# Tuning a minibinder against a Glycomyces IPT/TIG domain-containing protein

Target, an IPT/TIG domain-containing protein from Glycomyces: MTQAQQRPGPNEDVAYQAPDINQASPESGREGDTITIRGNHLASVDKCTFQIGHDSRRGEIVHRGEDHQVKVRVPQGLPAGGGQILVSNGAGESNRLKFTVRS

Starting minibinder: SAELDRIMSKLLSDYRILRSMLAELEKELRENGPSEELVAKIEETKESMKKYAPEIQYLAQNGMKGAGEIAKKFIAVFTALASLEDAAMN

Backbone model:
């Protein structure tokens, strides 16, 4: 087979990875509300995207630096309704979570 | 292996280039202040960094010594660019 020394387990800490997110608290909010997003690789998140249908807006990052959570503000200008959020860091974009914008 | 060494060498070289670009952008903010043009340059630089993630992950998956350290270097540069972008918007 290949070189064994070049195949240690994948559990070595690889900090430069795209985020993954598993919870938004609360799962709904009005423009201007602050929500907490939890997951992994969040310390360097610099962008949060809210999407309702075809409308997409960048939410303000209110607090970052923690690996497992980031606080964001729901942006102005989105229609009310069900949609999705994701976050991004230098390695790429996270999965999406369901999020509802209330009017 | 020679492939892993080549990837690590390229990453270190690109890291130095990114550090130089960061310094130039910081100078531009100090001398010219906030601007949309500067924000666009910073954003372009940040976007260019996405390509390094699979390379660093490949090194780590193959047990290359220093993969964790190079990851921290790239995170530090990205974090500095993000902070600089915040400053350039205001």
């Amino acid at each position: 087979m290949t070189q064994a020394q070049q195949r240690p387990g994948p559990n070595e800490d690889v900090a430069y990875q795209a985020p993954d997110i598993n919870q938004a608290s609360p799962e709904s909010g009005r423009e201007g509300d602050t929500i907490t997003i939890r997951g992994n690789h969040l310390a360097s998140v610099d962008k949060c995207t809210f999407q309702i249908g075809h409308d997409s807006r960048r939410g303000e990052i209110v607090h970052r630096g923690e690996d497992h959570q980031v606080k964001v503000r729901v942006p102005q200008g989105l229609p009310a309704g069900g949609g999705q959020i994701l976050v991004s860091n230098g390695a790429g974009e996270s999965n999406r979570l369901k999020f509802t914008v209330r009017s | 292996s020679a492939e892993l060494d080549r990837i690590m060498s390229k990453l270190l070289s690109d890291y130095r280039i990114l550090r130089s670009m960061l310094a130039e952008l910081e100078k531009e903010l100090r001398e010219n202040g906030p601007s949309e043009e500067l924000v666009a340059k910073i954003e372009e630089t940040k976007e260019s960094m996405k390509k390094y993630a699979p390379e660093i992950q490949y090194l780590a998956q193959n047990g290359m010594k220093g993969a964790g350290e190079i990851a921290k270097k790239f995170i530090a540069v990205f974090t500095a660019l993000a902070s600089l972008e915040d400053a350039a918007m205001n």

Every structure and effect described here came from a computational prediction, and none was confirmed by experiment.

## Helix 3 beside the target's Y16

Trial 1 made F74W in the binder's helix 3, where F74 rested against the target's Y16. The model said this greatly weakened the interface. No reliable complex emerged, perhaps because the larger indole did not fit beside the tyrosine.

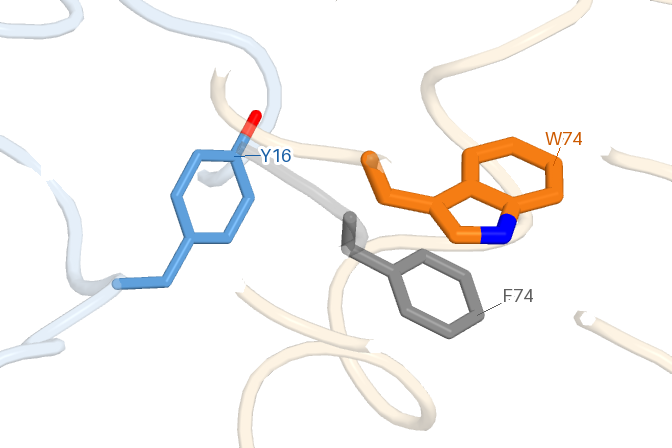
F74W beside target Y16, with the old side chain in gray, the new one in orange and target residues in blue. The close-ups each come from a single predicted structure, whose polar contacts are dashed; some don't hold up in repeat predictions, and the text doesn't count them.

Trial 2 tried I75M next door, where isoleucine touched the target's A15 and Y16. Computed against the best design so far, the outcome was about flat for binding, and the mutation was not kept. Methionine still reached Y16 and traded A15 for target S44, so one hydrophobic side chain could apparently stand in for another.

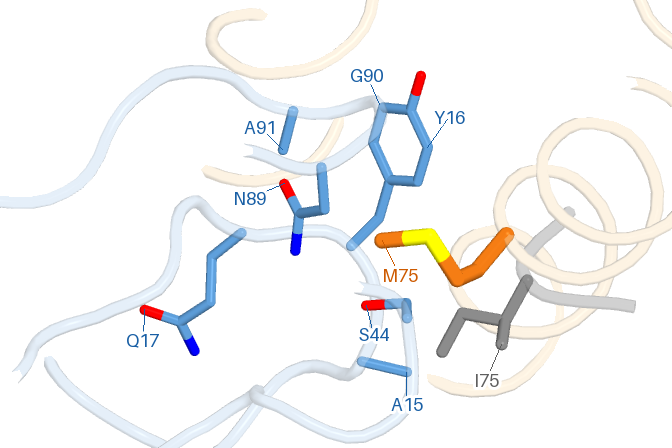
I75M with target A15, Y16 and S44.

## Helices 2 and 3 along the target's loops

Trial 3 combined L4V, I56M and F78K. L4 had no consistent contact with the target, I56 leaned on its Y16, and F78 covered its D46, N89 and G90. Together, the changes sharply decreased predicted affinity. The binder could not be placed reliably, and the loss could not be assigned to any one mutation.

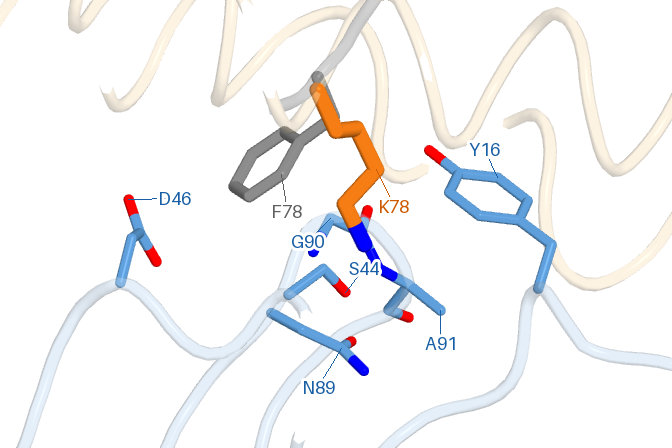
F78K laid onto the earlier pose, near target D46, N89 and G90.

Trial 4 tested F78M alone, replacing the ring over that same patch. The model said the interface became much weaker. With no dependable binding mode left, hydrophobicity alone seemed insufficient here. A flat ring can lie against the exposed backbone of a glycine such as target G90 in a way a flexible chain cannot.

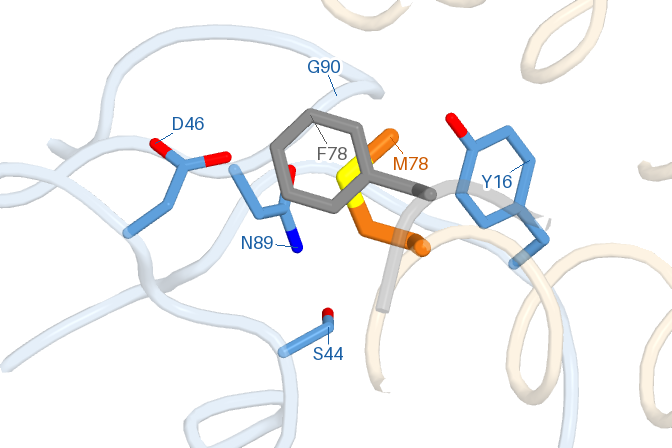
F78M with target D46, N89 and G90.

Trial 5 made A60K in helix 2, where alanine sat against the target's V14. Relative to the best design so far, the computed outcome was strongly negative for binding. The complex became uncertain, plausibly because a long, charged side chain suited a close hydrophobic contact poorly.

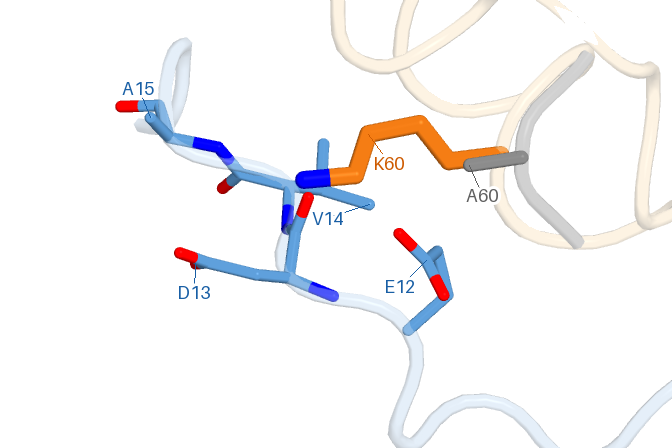
A60K laid onto the earlier pose, near target V14.

Trial 6 introduced K50D, also in helix 2, where lysine lay along the target's G92. The change greatly lowered predicted affinity and left no convincing complex. Aspartate is shorter, oppositely charged and less comfortable in a helix, and any of these might have mattered.

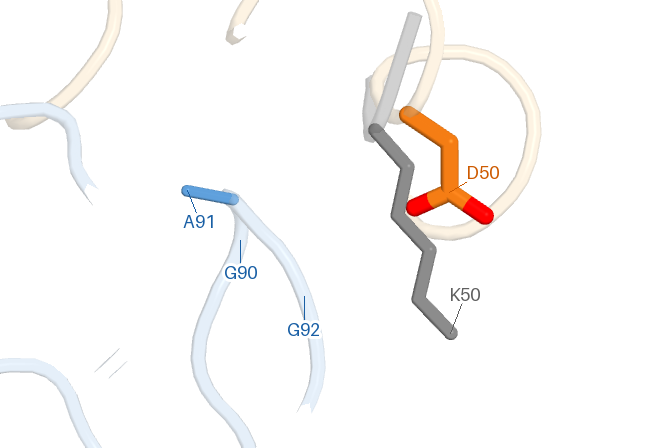
K50D laid onto the earlier pose, near target G90, A91 and G92.

Trial 7 brought together Q61P, G63H and F78I. Q61 grazed the target's P8, G63 sat in a binder loop without lasting target contact, and F78 lay over target D46, N89 and G90. The model said the set severely weakened the interface, and it found no trustworthy arrangement. Losing the ring and putting proline into helix 2 were both plausible causes.

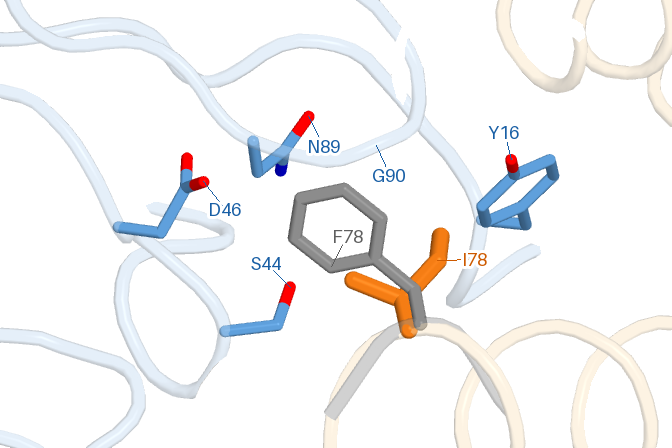
F78I laid onto the earlier pose, near target D46, N89 and G90.

Trial 8 combined S1E, G63A and I75K. Neither S1 nor G63 regularly touched the target, while I75 met its A15 and Y16. Computed against the best design so far, the result was far worse for binding. There was no reliable structure to inspect, and nothing separated the effects of the mutations.

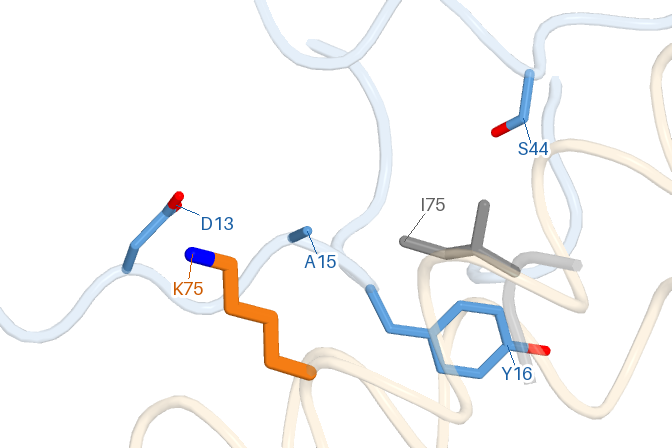
I75K laid onto the earlier pose, near target A15, Y16 and S44.

Trial 9 tried F78Q, putting an amide where the ring met the target's D46, N89 and G90. The substitution cut predicted affinity steeply. The binder's position became doubtful, suggesting that hydrogen-bonding groups could not replace the ring's broad surface.

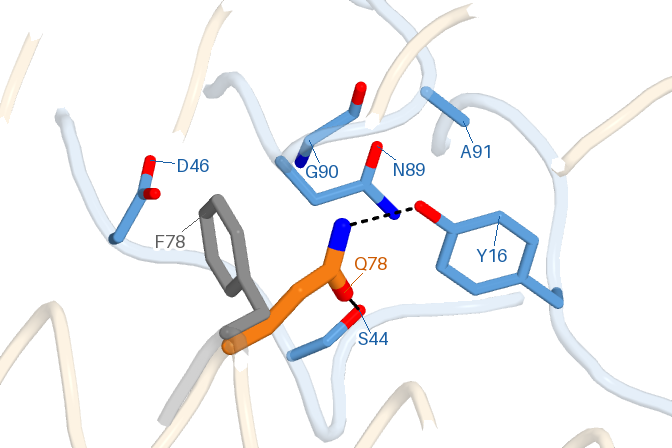
F78Q with target D46, N89 and G90.

Trial 10 placed a small side chain over the same patch with F78S. The model said this greatly weakened the interface. Serine did hydrogen-bond to the backbone of target G90, but the ring's packing was gone, as was the hydrogen bond from binder Q57 to the backbone of target Y16. Like methionine and glutamine, serine probably lacked the shape this patch needed.

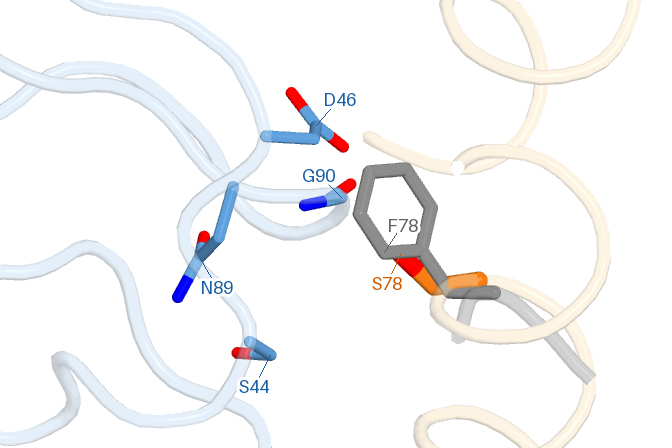
F78S with target S44, D46, N89 and G90.

Trial 11 combined K50S, N62Q and A71K. K50 touched the target's G92, N62 had no regular partner on the target, and A71 brushed its A15 and Y16. Against the best design so far, the computed outcome was strongly negative, with no credible complex. Crowding at position 71 or the loss of K50 could have explained it, but neither was isolated.

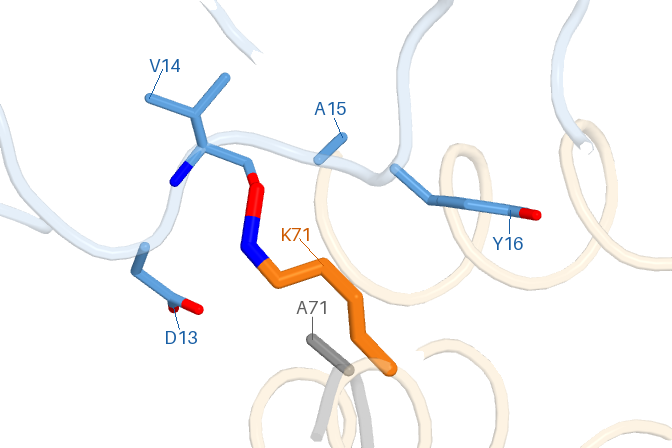
A71K near target V14, A15 and Y16.

## The binder's connecting loop and the flanking contacts

Trial 12 made G63P in the loop between helices 2 and 3, where glycine had no persistent target contact. The change sharply reduced predicted affinity, and the docking became unreliable. No lost contact at this position explained that, though proline's restricted backbone may have distorted the turn.

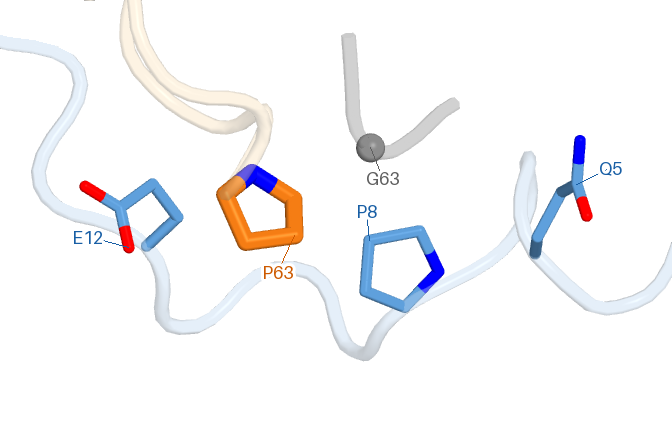
G63P laid onto the earlier pose, near target Q5, P8 and E12.

Trial 13 tested K46M in helix 2. The binder's K46 formed a salt bridge with the target's D46 while sitting near the like-charged target R58. The model said the mutation left a much weaker interface, with no well-defined complex. Methionine removed both the attraction and the possible repulsion, so the salt bridge probably mattered more.

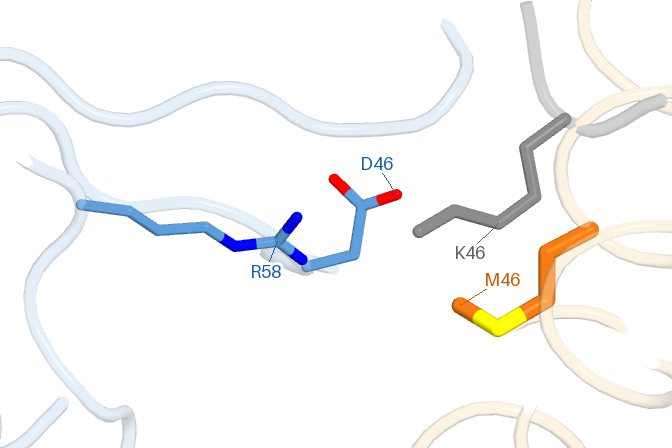
K46M with target D46 and R58.

Trial 14 combined Y52I, F74Y and I75F. All surrounded the target's Y16, with Y52 skimming it and F74 and I75 pressed against it, and I75 also reached target A15. The computed outcome was far worse for binding than the best design so far. No reliable placement emerged. Extra bulk around Y16 would fit the F74W result, although this combination could not establish that.

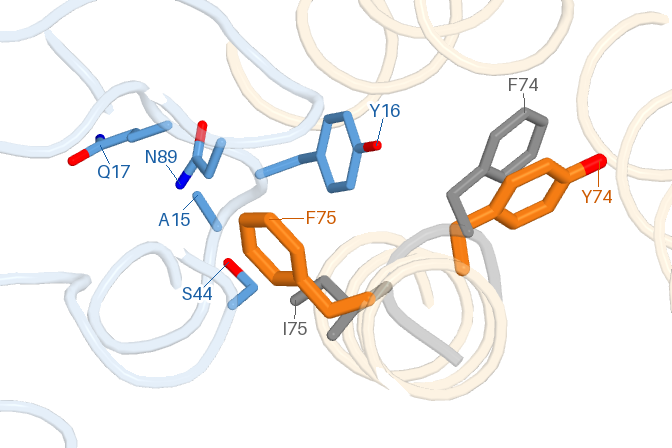
I75F and F74Y near target A15, Y16 and S44.

Trial 15 made G63E, again at the loop glycine that had no lasting hold on the target. The change increased predicted affinity, and this variant became the best design so far. Glutamate made no consistent target contact either, but the binder shifted, so that its A71 settled against target V14 and A15 while its I75 left A15. The benefit looked indirect, perhaps reflecting a loop shape that glutamate allowed and proline did not.

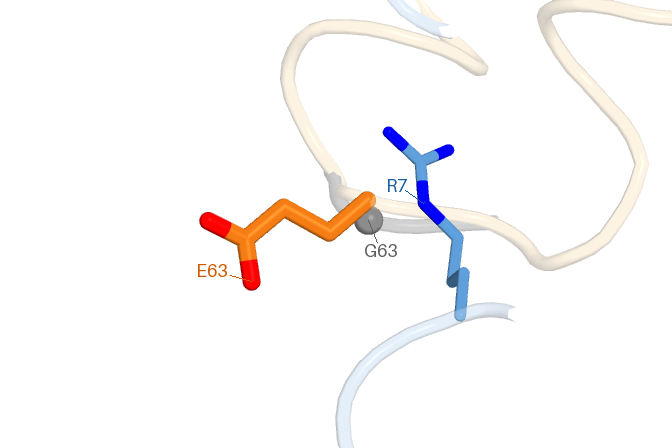
G63E near target R7, with the old binder laid onto the new pose.

## Helix 3 near the target's S44 and helix 2 near its Y16

Trial 16 applied E63G, I75K and T79Q to that variant. E63 had no regular target contact, I75 rested on target Y16, and T79 only grazed target S44. The model said the combination strengthened the interface, and it was carried forward as the best design so far.

The binder shifted again. K75 lay against the target's A15 and formed a salt bridge with its D67, Q79 pressed against its S44, and the restored G63 just brushed its R7. Binder F78 also reached S44, and A71 reached Y16. Lysine's hydrocarbon stem and charged tip seemed to suit this spot, while glutamine offered more reach than threonine. Still, no mutation could be credited alone, and since I75K had also appeared in the much poorer variant of trial 8, the accompanying changes evidently mattered.

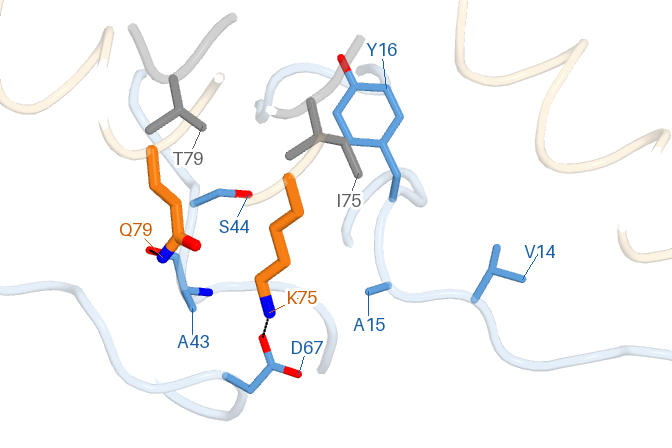
I75K and T79Q with target A15, S44 and D67.

Trial 17 tried Q57N in helix 2, where glutamine now only skimmed the target's V14, Y16 and Q17. Computed against the best design so far, the outcome was strongly negative for binding. Asparagine touched Y16 and hydrogen-bonded to its backbone, but the binder moved. Its M49 lost a backbone hydrogen bond to Y16, and its I56 and A71 came off that residue, although K75 gained contacts with A15 and Y16. The shorter side chain may have made its own contact at the expense of the surrounding fit.

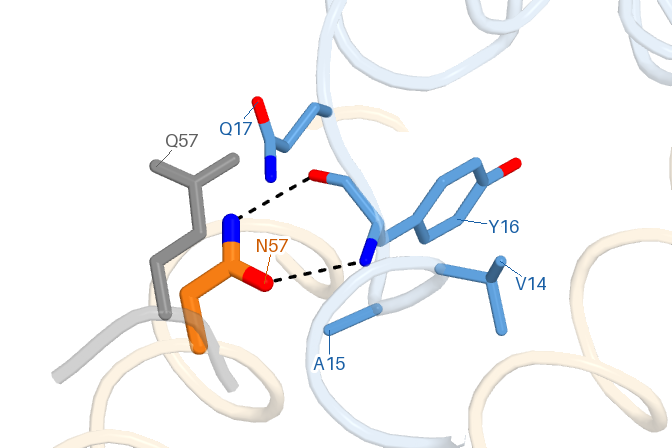
Q57N with target V14, A15, Y16 and Q17.

## What the target wants from a binder

The best design overall came from trial 16. With position 63 back to glycine, it differed from the start only by I75K and T79Q, and it had a confidently modelled interface with far better predicted binding.

Final sequence: SAELDRIMSKLLSDYRILRSMLAELEKELRENGPSEELVAKIEETKESMKKYAPEIQYLAQNGMKGAGEIAKKFKAVFQALASLEDAAMN

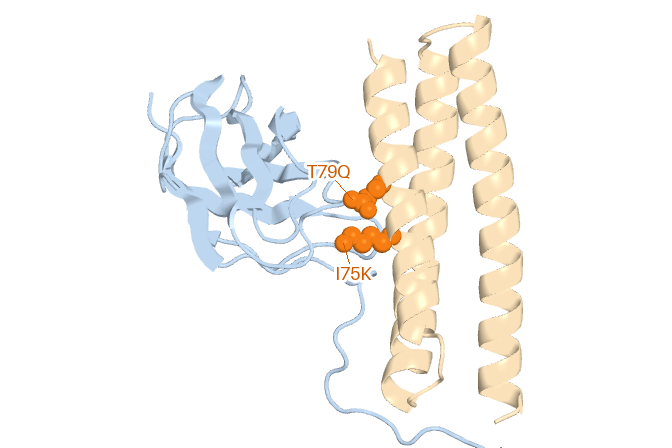
The final complex, with the target in pale blue, the binder in pale orange and the side chains that differ from the start as orange spheres.

The predictions favored a close fit around the target's Y16, supplied by the binder's small A53 and A71, its hydrophobic I56 and F74, and a backbone hydrogen bond from M49. They also favored phenylalanine at binder position 78, spread across target S44, D46, N89 and G90. Every replacement tried there alone, whether hydrophobic or polar, was predicted to bind far worse.

Around those contacts, the model favored complementary charge and sufficient reach: binder K46 against target D46, and K75 together with Q79 against target A15, D67 and S44. Binder D86 also paired with target R64, though that position was never varied.

The predictions argued against tryptophan at binder position 74, lysine at 60, aspartate at 50, methionine at 46 and proline at 63. They also favored keeping glutamine at 57, where asparagine's new hydrogen bond came with a poorer overall fit around the target's Y16.